Client: The target is bacterial 6,7-dimethyl-8-ribityllumazine synthase.

Target sequence: MNCKEYSGQLDAKGLRFGIVVSRHNDLFTGQLLKGALDCLARHGADEKDVAIVWVPGAYEQPLALKKLAQVGKCHALIALGAVIQGATSHAGLINAQVARALTQISLDSGIPVVDGIVAAENLDQAIERCGSKAGNQGWNAAQTAIEMASLMQILK

Starting binder: MEVSRLDGILVVLDQKREGNKQYALIGFADKDYYYLYLYIGEDDSYEAKWIKLAKVPRDKEEEFERLAEEFKKELFG

In silico complex, binder last:
Amino acid sequence: MNCKEYSGQLDAKGLRFGIVVSRHNDLFTGQLLKGALDCLARHGADEKDVAIVWVPGAYEQPLALKKLAQVGKCHALIALGAVIQGATSHAGLINAQVARALTQISLDSGIPVVDGIVAAENLDQAIERCGSKAGNQGWNAAQTAIEMASLMQILK
Amino acid sequence: MEVSRLDGILVVLDQKREGNKQYALIGFADKDYYYLYLYIGEDDSYEAKWIKLAKVPRDKEEEFERLAEEFKKELFG
Repeated sequence: MNCKEYSGQLDAKGLRFGIVVSRHNDLFTGQLLKGALDCLARHGADEKDVAIVWVPGAYEQPLALKKLAQVGKCHALIALGAVIQGATSHAGLINAQVARALTQISLDSGIPVVDGIVAAENLDQAIERCGSKAGNQGWNAAQTAIEMASLMQILK
Repeated sequence: MEVSRLDGILVVLDQKREGNKQYALIGFADKDYYYLYLYIGEDDSYEAKWIKLAKVPRDKEEEFERLAEEFKKELFG
């Protein structure tokens, strides 16, 4: 069958991005941000078209992302954070509540919102996901944001 | 040191910069253990090295504090 197929391209030229980064565990989230920015740059994004917003923690991500979505200048939004399970068990609750909010913001605004928040059960998991180009979730989130931004331009 | 600050949170216990590299002594705790890591990052890279220095049971807080001071002196002294 020869169906009409649509897919986004990994070309960020002319696209605008907003990144909201949590300061909580910022040694990790700084690595995630570096990965995301490297991915955007290698795919042709211009630094003037990328806005970076720092928030205290993952719980503050949705309001900042909603504000950026309401301004309407970005083709995609990226959330970057690191929430690691400690002695208390509320890390899972935070991650679930934030993920639900990001989905709602994306659906309400029509702007892709990519969840690049690392949810780790322990420190070794967080290191694995924030530590290298192959294992950097910030890179992966940016790549998804580029493809989704491109796809939304196609489906206009 | 306030070890209660370590629960689920990376805490920089000491740090230094040598050229384009950042070195940090990192404390962390979960329900069972305290951890010490040496973090080595580079300005132009999102790849970092994490070296586990110690893993100490939660009920040996004084041992953890002594090891943290020992590594702080040895590596950052």

Consultant: All the structures and binding effects we discuss are computed predictions, not measurements.

Client: The binder's Tyr39 rests against target Leu27, while its Gly8 and Asp43 only graze the target. If we make G8N/Y39S/D43Q, do we lose affinity?

Consultant: Yes, predicted affinity falls sharply, and no reliable pose emerges. Losing the ring or crowding the glycine's loop could be responsible. The starting binder remains our reference.

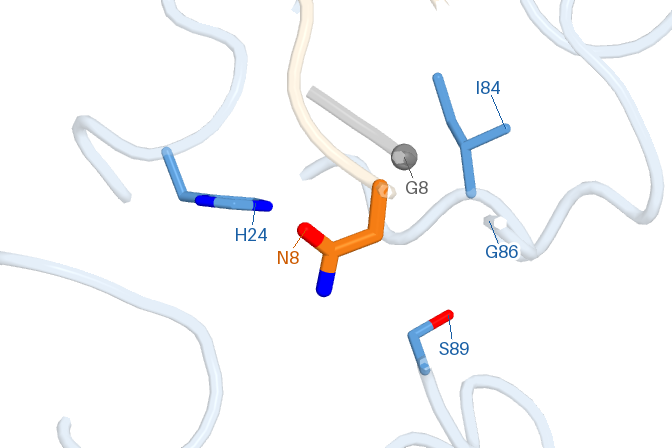
G8N near target His24, Ile84 and Gly86, with the old side chain gray, the new one orange and target residues blue. Here and below, any dashes link polar atoms that lie close in one sampled model; the description keeps to bonds found in a majority of the models.

Client: Binder Asp7 lies against target Gly86 and Ala87, hydrogen-bonding to the latter's backbone; binder Asp30 and Ser45 make only faint contact. Characterise the effect of D7T/D30I/S45N on binding.

Consultant: Unfavourable: modelled binding suffers, and the pose is uncertain. Threonine may not replace Asp7's bond, though no substitution is isolated here.

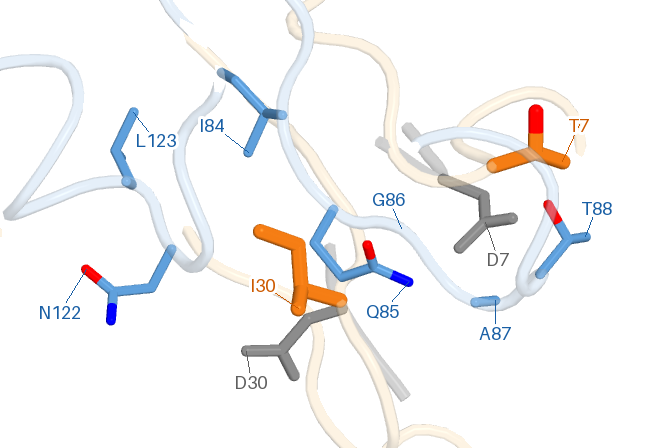
D30I and D7T beside target Gln85, Gly86, Ala87 and Thr88.

Client: Ala24, on the binder's second strand, has no stable target contact. If we swap in A24V, does the binder hold on any differently?

Consultant: Not really; the predicted hold is about the same. Val24 reaches target Leu27 and binder Tyr39 meets target Gln31, without evident benefit. The reference stays.

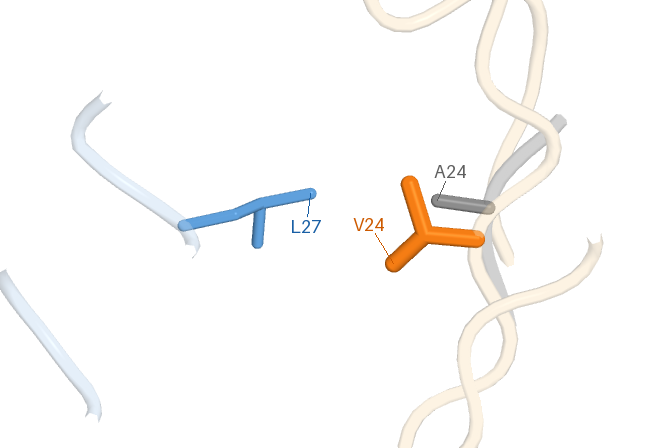
A24V beside target Leu27.

Client: The binder's loop residue Arg58 just brushes target Ala87. Does R58Q cost affinity?

Consultant: No, computed affinity is roughly kept. Gln58 has no lasting contact, suggesting a peripheral position. The substitution is not adopted.

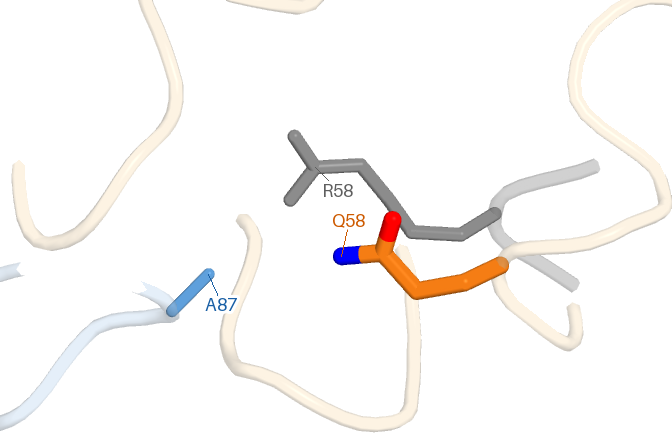
R58Q with target Ala87.

Client: Binder Leu10 touches target Phe28 and Leu123, Tyr39 touches target Leu27, and Trp50 touches target Phe28 and Ile127. How would you characterise L10S/Y39I/W50V?

Consultant: Strongly unfavourable in the prediction, with no dependable pose. Shrinking all three probably strips too much cover from the target's hydrophobic surface.

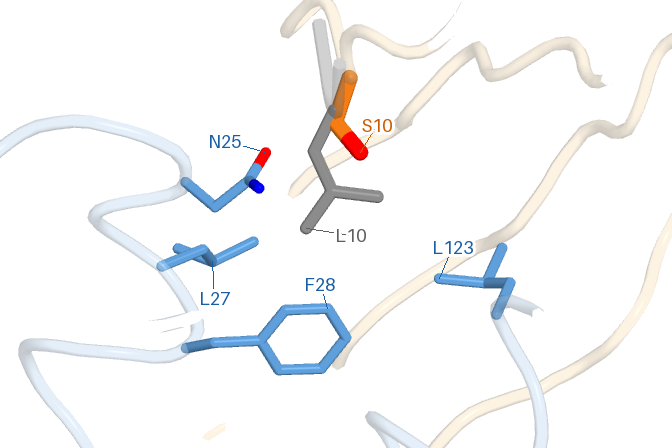
L10S laid onto the earlier design's pose, with target Asn25, Leu27, Phe28 and Leu123.

Client: Binder Ile9 sits against target His24, Ile26 against target Leu27, and Ser45 skims target Lys34. Does I9Q/I26R/S45L change the hold?

Consultant: Yes, the binder is expected to lose much of it, and cannot be placed with confidence. A charge beside target Leu27 is one possible cause.

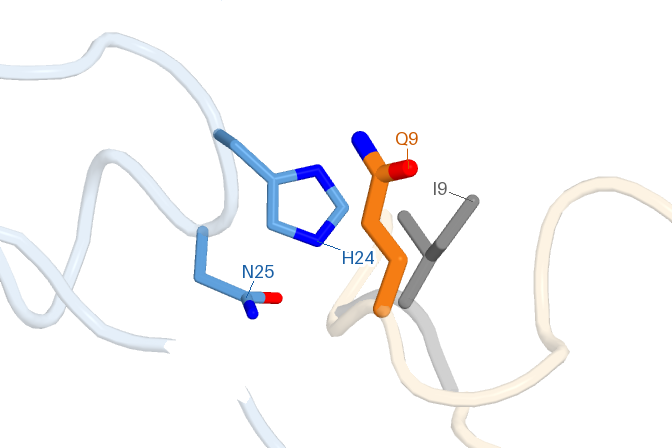
I9Q beside target His24 and Asn25.

Client: Besides touching target Phe28 and Leu123, the binder's loop residue Leu10 makes a backbone hydrogen bond to target Asn25. If we make L10A, do we lose affinity?

Consultant: No, we gain predicted affinity, and this becomes the reference. Ala10 gives up Leu123 but keeps the other contacts, while binder Tyr46 adds a backbone bond to target Asn136. A smaller nonpolar side chain may let the binder settle better.

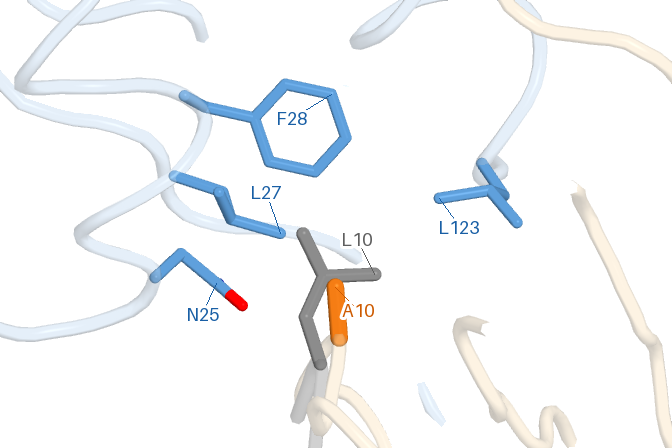
L10A among target Asn25, Leu27, Phe28 and Leu123.

Client: Binder Glu47 lightly touches target Gln31 and Gly131, as Lys52 does target Asp124 and Arg58 target Ala87. Characterise the effect of E47P/K52R/R58K.

Consultant: Favourable: modelled binding improves, giving a new reference. Pro47 nestles against target Gly131 and Ser132, Arg52 forms a salt bridge with target Asp124, and Lys58 has no stable contact. Binder Tyr46 trades its bond to target Asn136 for one to Asp38. Both the altered loop and the charge pair may help.

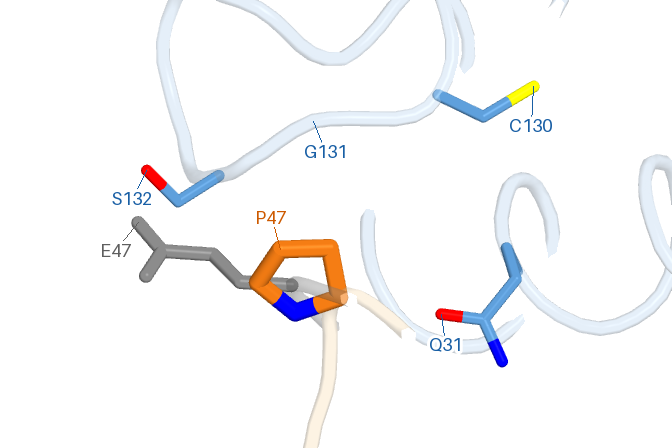
E47P beside target Gln31, Gly131 and Ser132.

Client: With binder Pro47 against target Gly131 and Ser132, does reverting it alone, P47E, change the hold?

Consultant: Yes, the predicted hold weakens. Glu47 makes only glancing contact, and the loop's earlier hydrogen bonds return in place of the newer ones. Proline seems useful in this setting, perhaps by stiffening the loop, and stays.

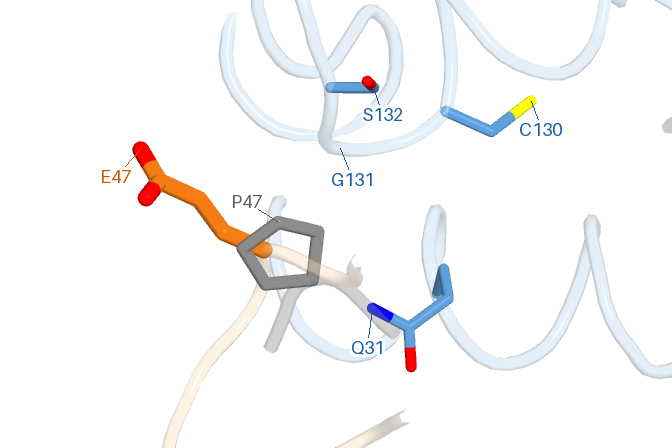
P47E beside target Gln31, Gly131 and Ser132.

Client: Binder Asp7 fits against the target's Gly86 and Ala87 loop. Do we lose affinity with D7Q?

Consultant: Yes, computed affinity drops steeply. Gln7 still bonds to the backbone of target Ala87 but loses the close packing, and binder Trp50 leaves target Leu27. This loop apparently suits a short, acidic side chain.

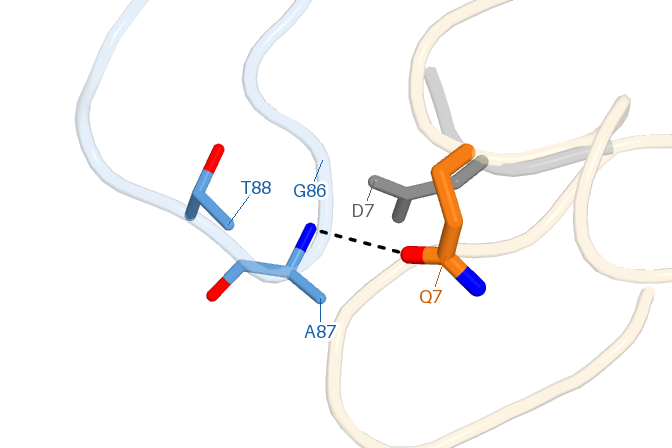
D7Q with target Gly86, Ala87 and Thr88.

Client: The binder's loop residue Ala48 touches target Gln31 and makes a backbone bond to it. Characterise the effect of A48F.

Consultant: Very unfavourable: predicted binding suffers badly. Phe48 contacts target Gln31 and Gly131, but binder Glu42, Ser45 and Tyr46 all lose contacts with target Lys34. The ring probably displaces the loop.

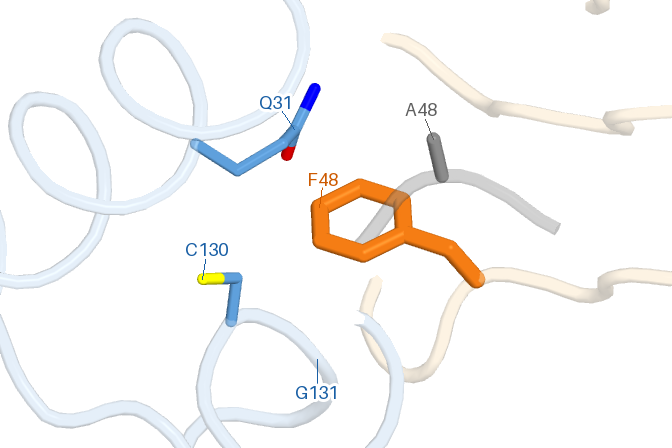
A48F near target Gln31, Cys130 and Gly131.

Client: Ile26, on the binder's second strand, leans on target Leu27. With I26K, does it hold on any differently?

Consultant: Yes, far more weakly by prediction, with no trustworthy pose. As with arginine earlier, burying a charge against leucine is likely costly.

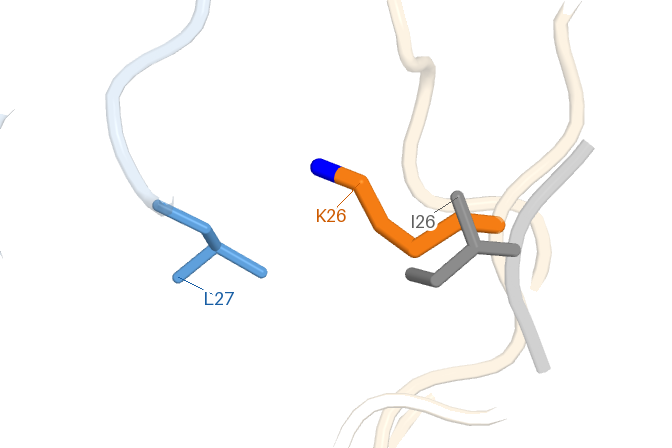
I26K beside target Leu27.

Client: Binder Tyr37 covers target Leu123 and Ile127 and hydrogen-bonds to Asp124; Asp7 meets target Gly86 and Ala87, and Tyr39 target Leu27. Does D7F/Y37I/Y39I cost affinity?

Consultant: Yes, expected affinity falls greatly, leaving no clear pose. These replacements cannot form side-chain hydrogen bonds, which may matter, but their effects cannot be separated.

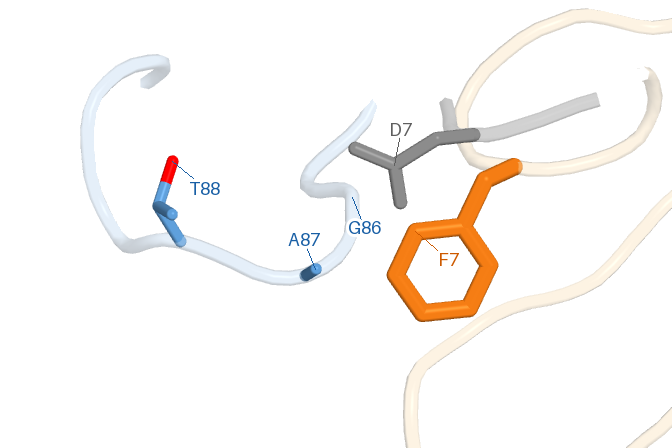
D7F with target Gly86, Ala87 and Thr88.

Client: The binder's own Phe28, on its second strand, contacts target Ile84 and Leu123; Ile9 meets target His24, and Pro47 target Gly131 and Ser132. Characterise I9Q/F28Y/P47E.

Consultant: Markedly unfavourable for modelled binding. Gln9 keeps its contact, Tyr28 bonds to target Leu123's backbone, and Glu47 hardly engages. Binder Gly8 and Tyr46 lose bonds to target Asn25 and Asp38 respectively, so the damage may be shared.

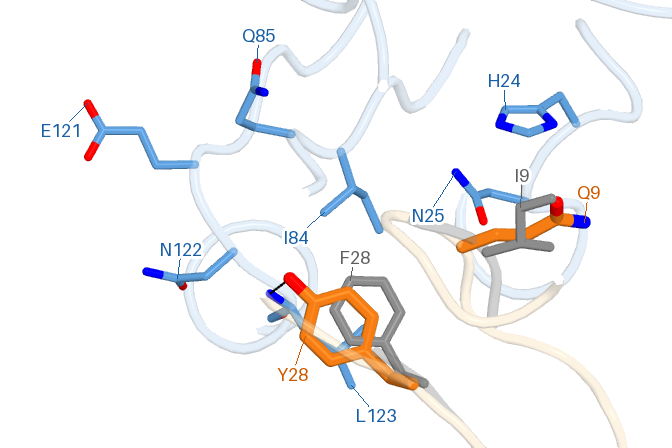
F28Y and I9Q with target His24, Asn25, Ile84 and Leu123.

Client: If we swap in F28Y alone, at that contact with target Ile84 and Leu123, is the hold different?

Consultant: Yes, much of the predicted hold goes. Tyr28 keeps both contacts, adds target Asn122 and bonds to target Gln85's backbone. That bond may not repay the cost of fitting a hydroxyl there and removing its water.

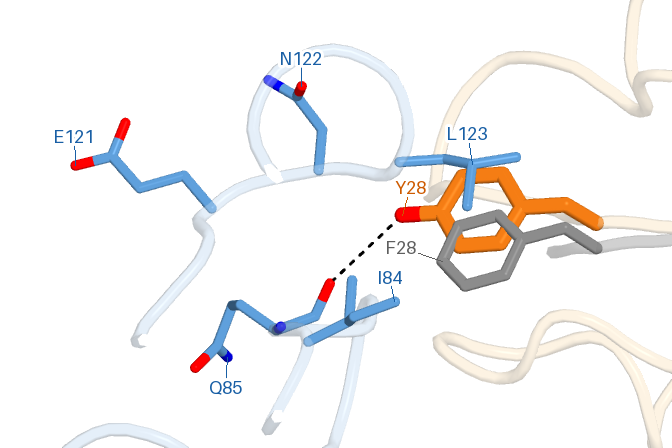
F28Y among target Ile84, Gln85, Asn122 and Leu123.

Client: Binder Ala10 meets target Asn25 and Phe28, binder Phe28 meets target Ile84 and Leu123, and Trp50 spans target Leu27, Phe28 and Ile127. Do we lose affinity with A10L/F28W/W50V?

Consultant: Yes, computed affinity falls heavily. Leu10 regains target Leu123 but loses the Asn25 bond, Trp28 adds target Asn122, and Val50 retains only target Ile127. Binder Asp7, Gly8 and Ile9 also lose contacts, suggesting poorly redistributed bulk.

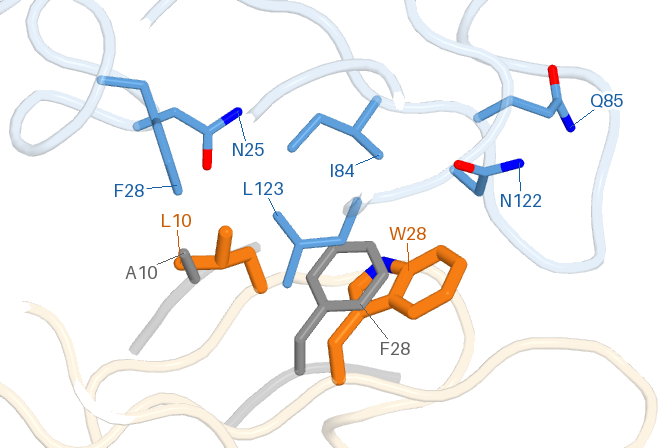
F28W and A10L with target Asn25, Phe28, Ile84 and Leu123.

Client: Binder Arg5 has no stable contact, Ile26 touches target Leu27, and Pro47 touches target Gly131 and Ser132. Characterise the effect of R5K/I26T/P47E.

Consultant: Favourable: predicted binding improves, and this variant becomes the reference. Lys5 stays off the target and Thr26 only grazes target Leu27. The backbones of binder Glu47 and Tyr46 now bond to target Gln31, which binder Tyr39 also touches. Since P47E alone hurt, context apparently matters: a small, uncharged residue at position 26 might allow a different seating, though no variant isolates it.

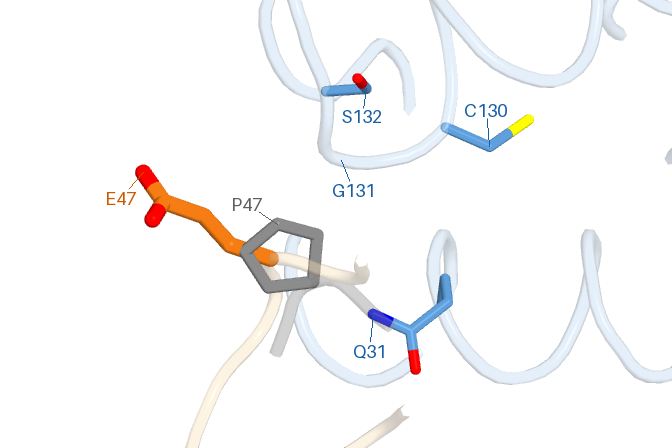
P47E with target Gln31, Cys130, Gly131 and Ser132.

Client: Which design is best overall?

Consultant: That one, predicted to bind far better than the start, with a confidently modelled interface. It carries R5K/L10A/I26T/K52R/R58K, with position 47 back to glutamate.

Final binder: MEVSKLDGIAVVLDQKREGNKQYALTGFADKDYYYLYLYIGEDDSYEAKWIRLAKVPKDKEEEFERLAEEFKKELFG

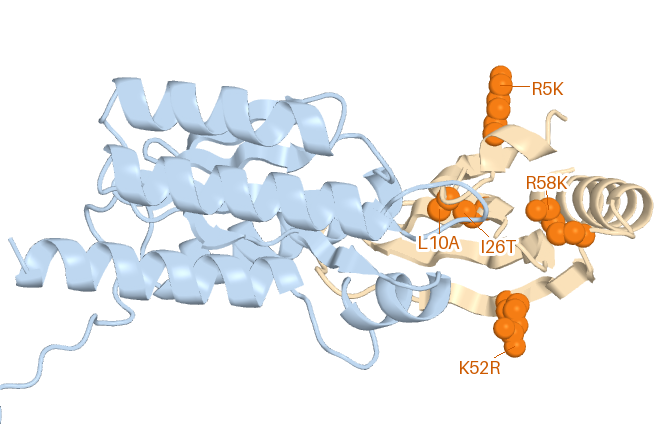
The whole final complex, with the target pale blue, the binder pale orange and side chains that differ from the start as orange spheres.

Client: What does this target want from a binder?

Consultant: The predictions favour aromatic cover for its hydrophobic surface: binder Phe28 on target Ile84 and Leu123, Tyr37 on target Leu123 and Ile127, Tyr39 on target Leu27, and Trp50 across target Leu27, Phe28 and Ile127. Binder Tyr46 lies along the target helix at Lys34 to Asp38. Of these binder positions, only 28 is tested alone.

Around them, compact side chains are preferred: Asp7 against the target's Gly86 to Thr88 loop, and Ala10 and Ala48 where the binder's backbone makes hydrogen bonds. Position 26 accepts isoleucine or, in combination, threonine, while the choice of proline or glutamate at 47 depends on the accompanying substitutions.

The predictions argue against positive charge at 26, tyrosine at 28, glutamine at 7 and a bulky ring at 48. They also caution against shrinking Trp50 or replacing Tyr37 and Tyr39, although that evidence comes only from combined substitutions.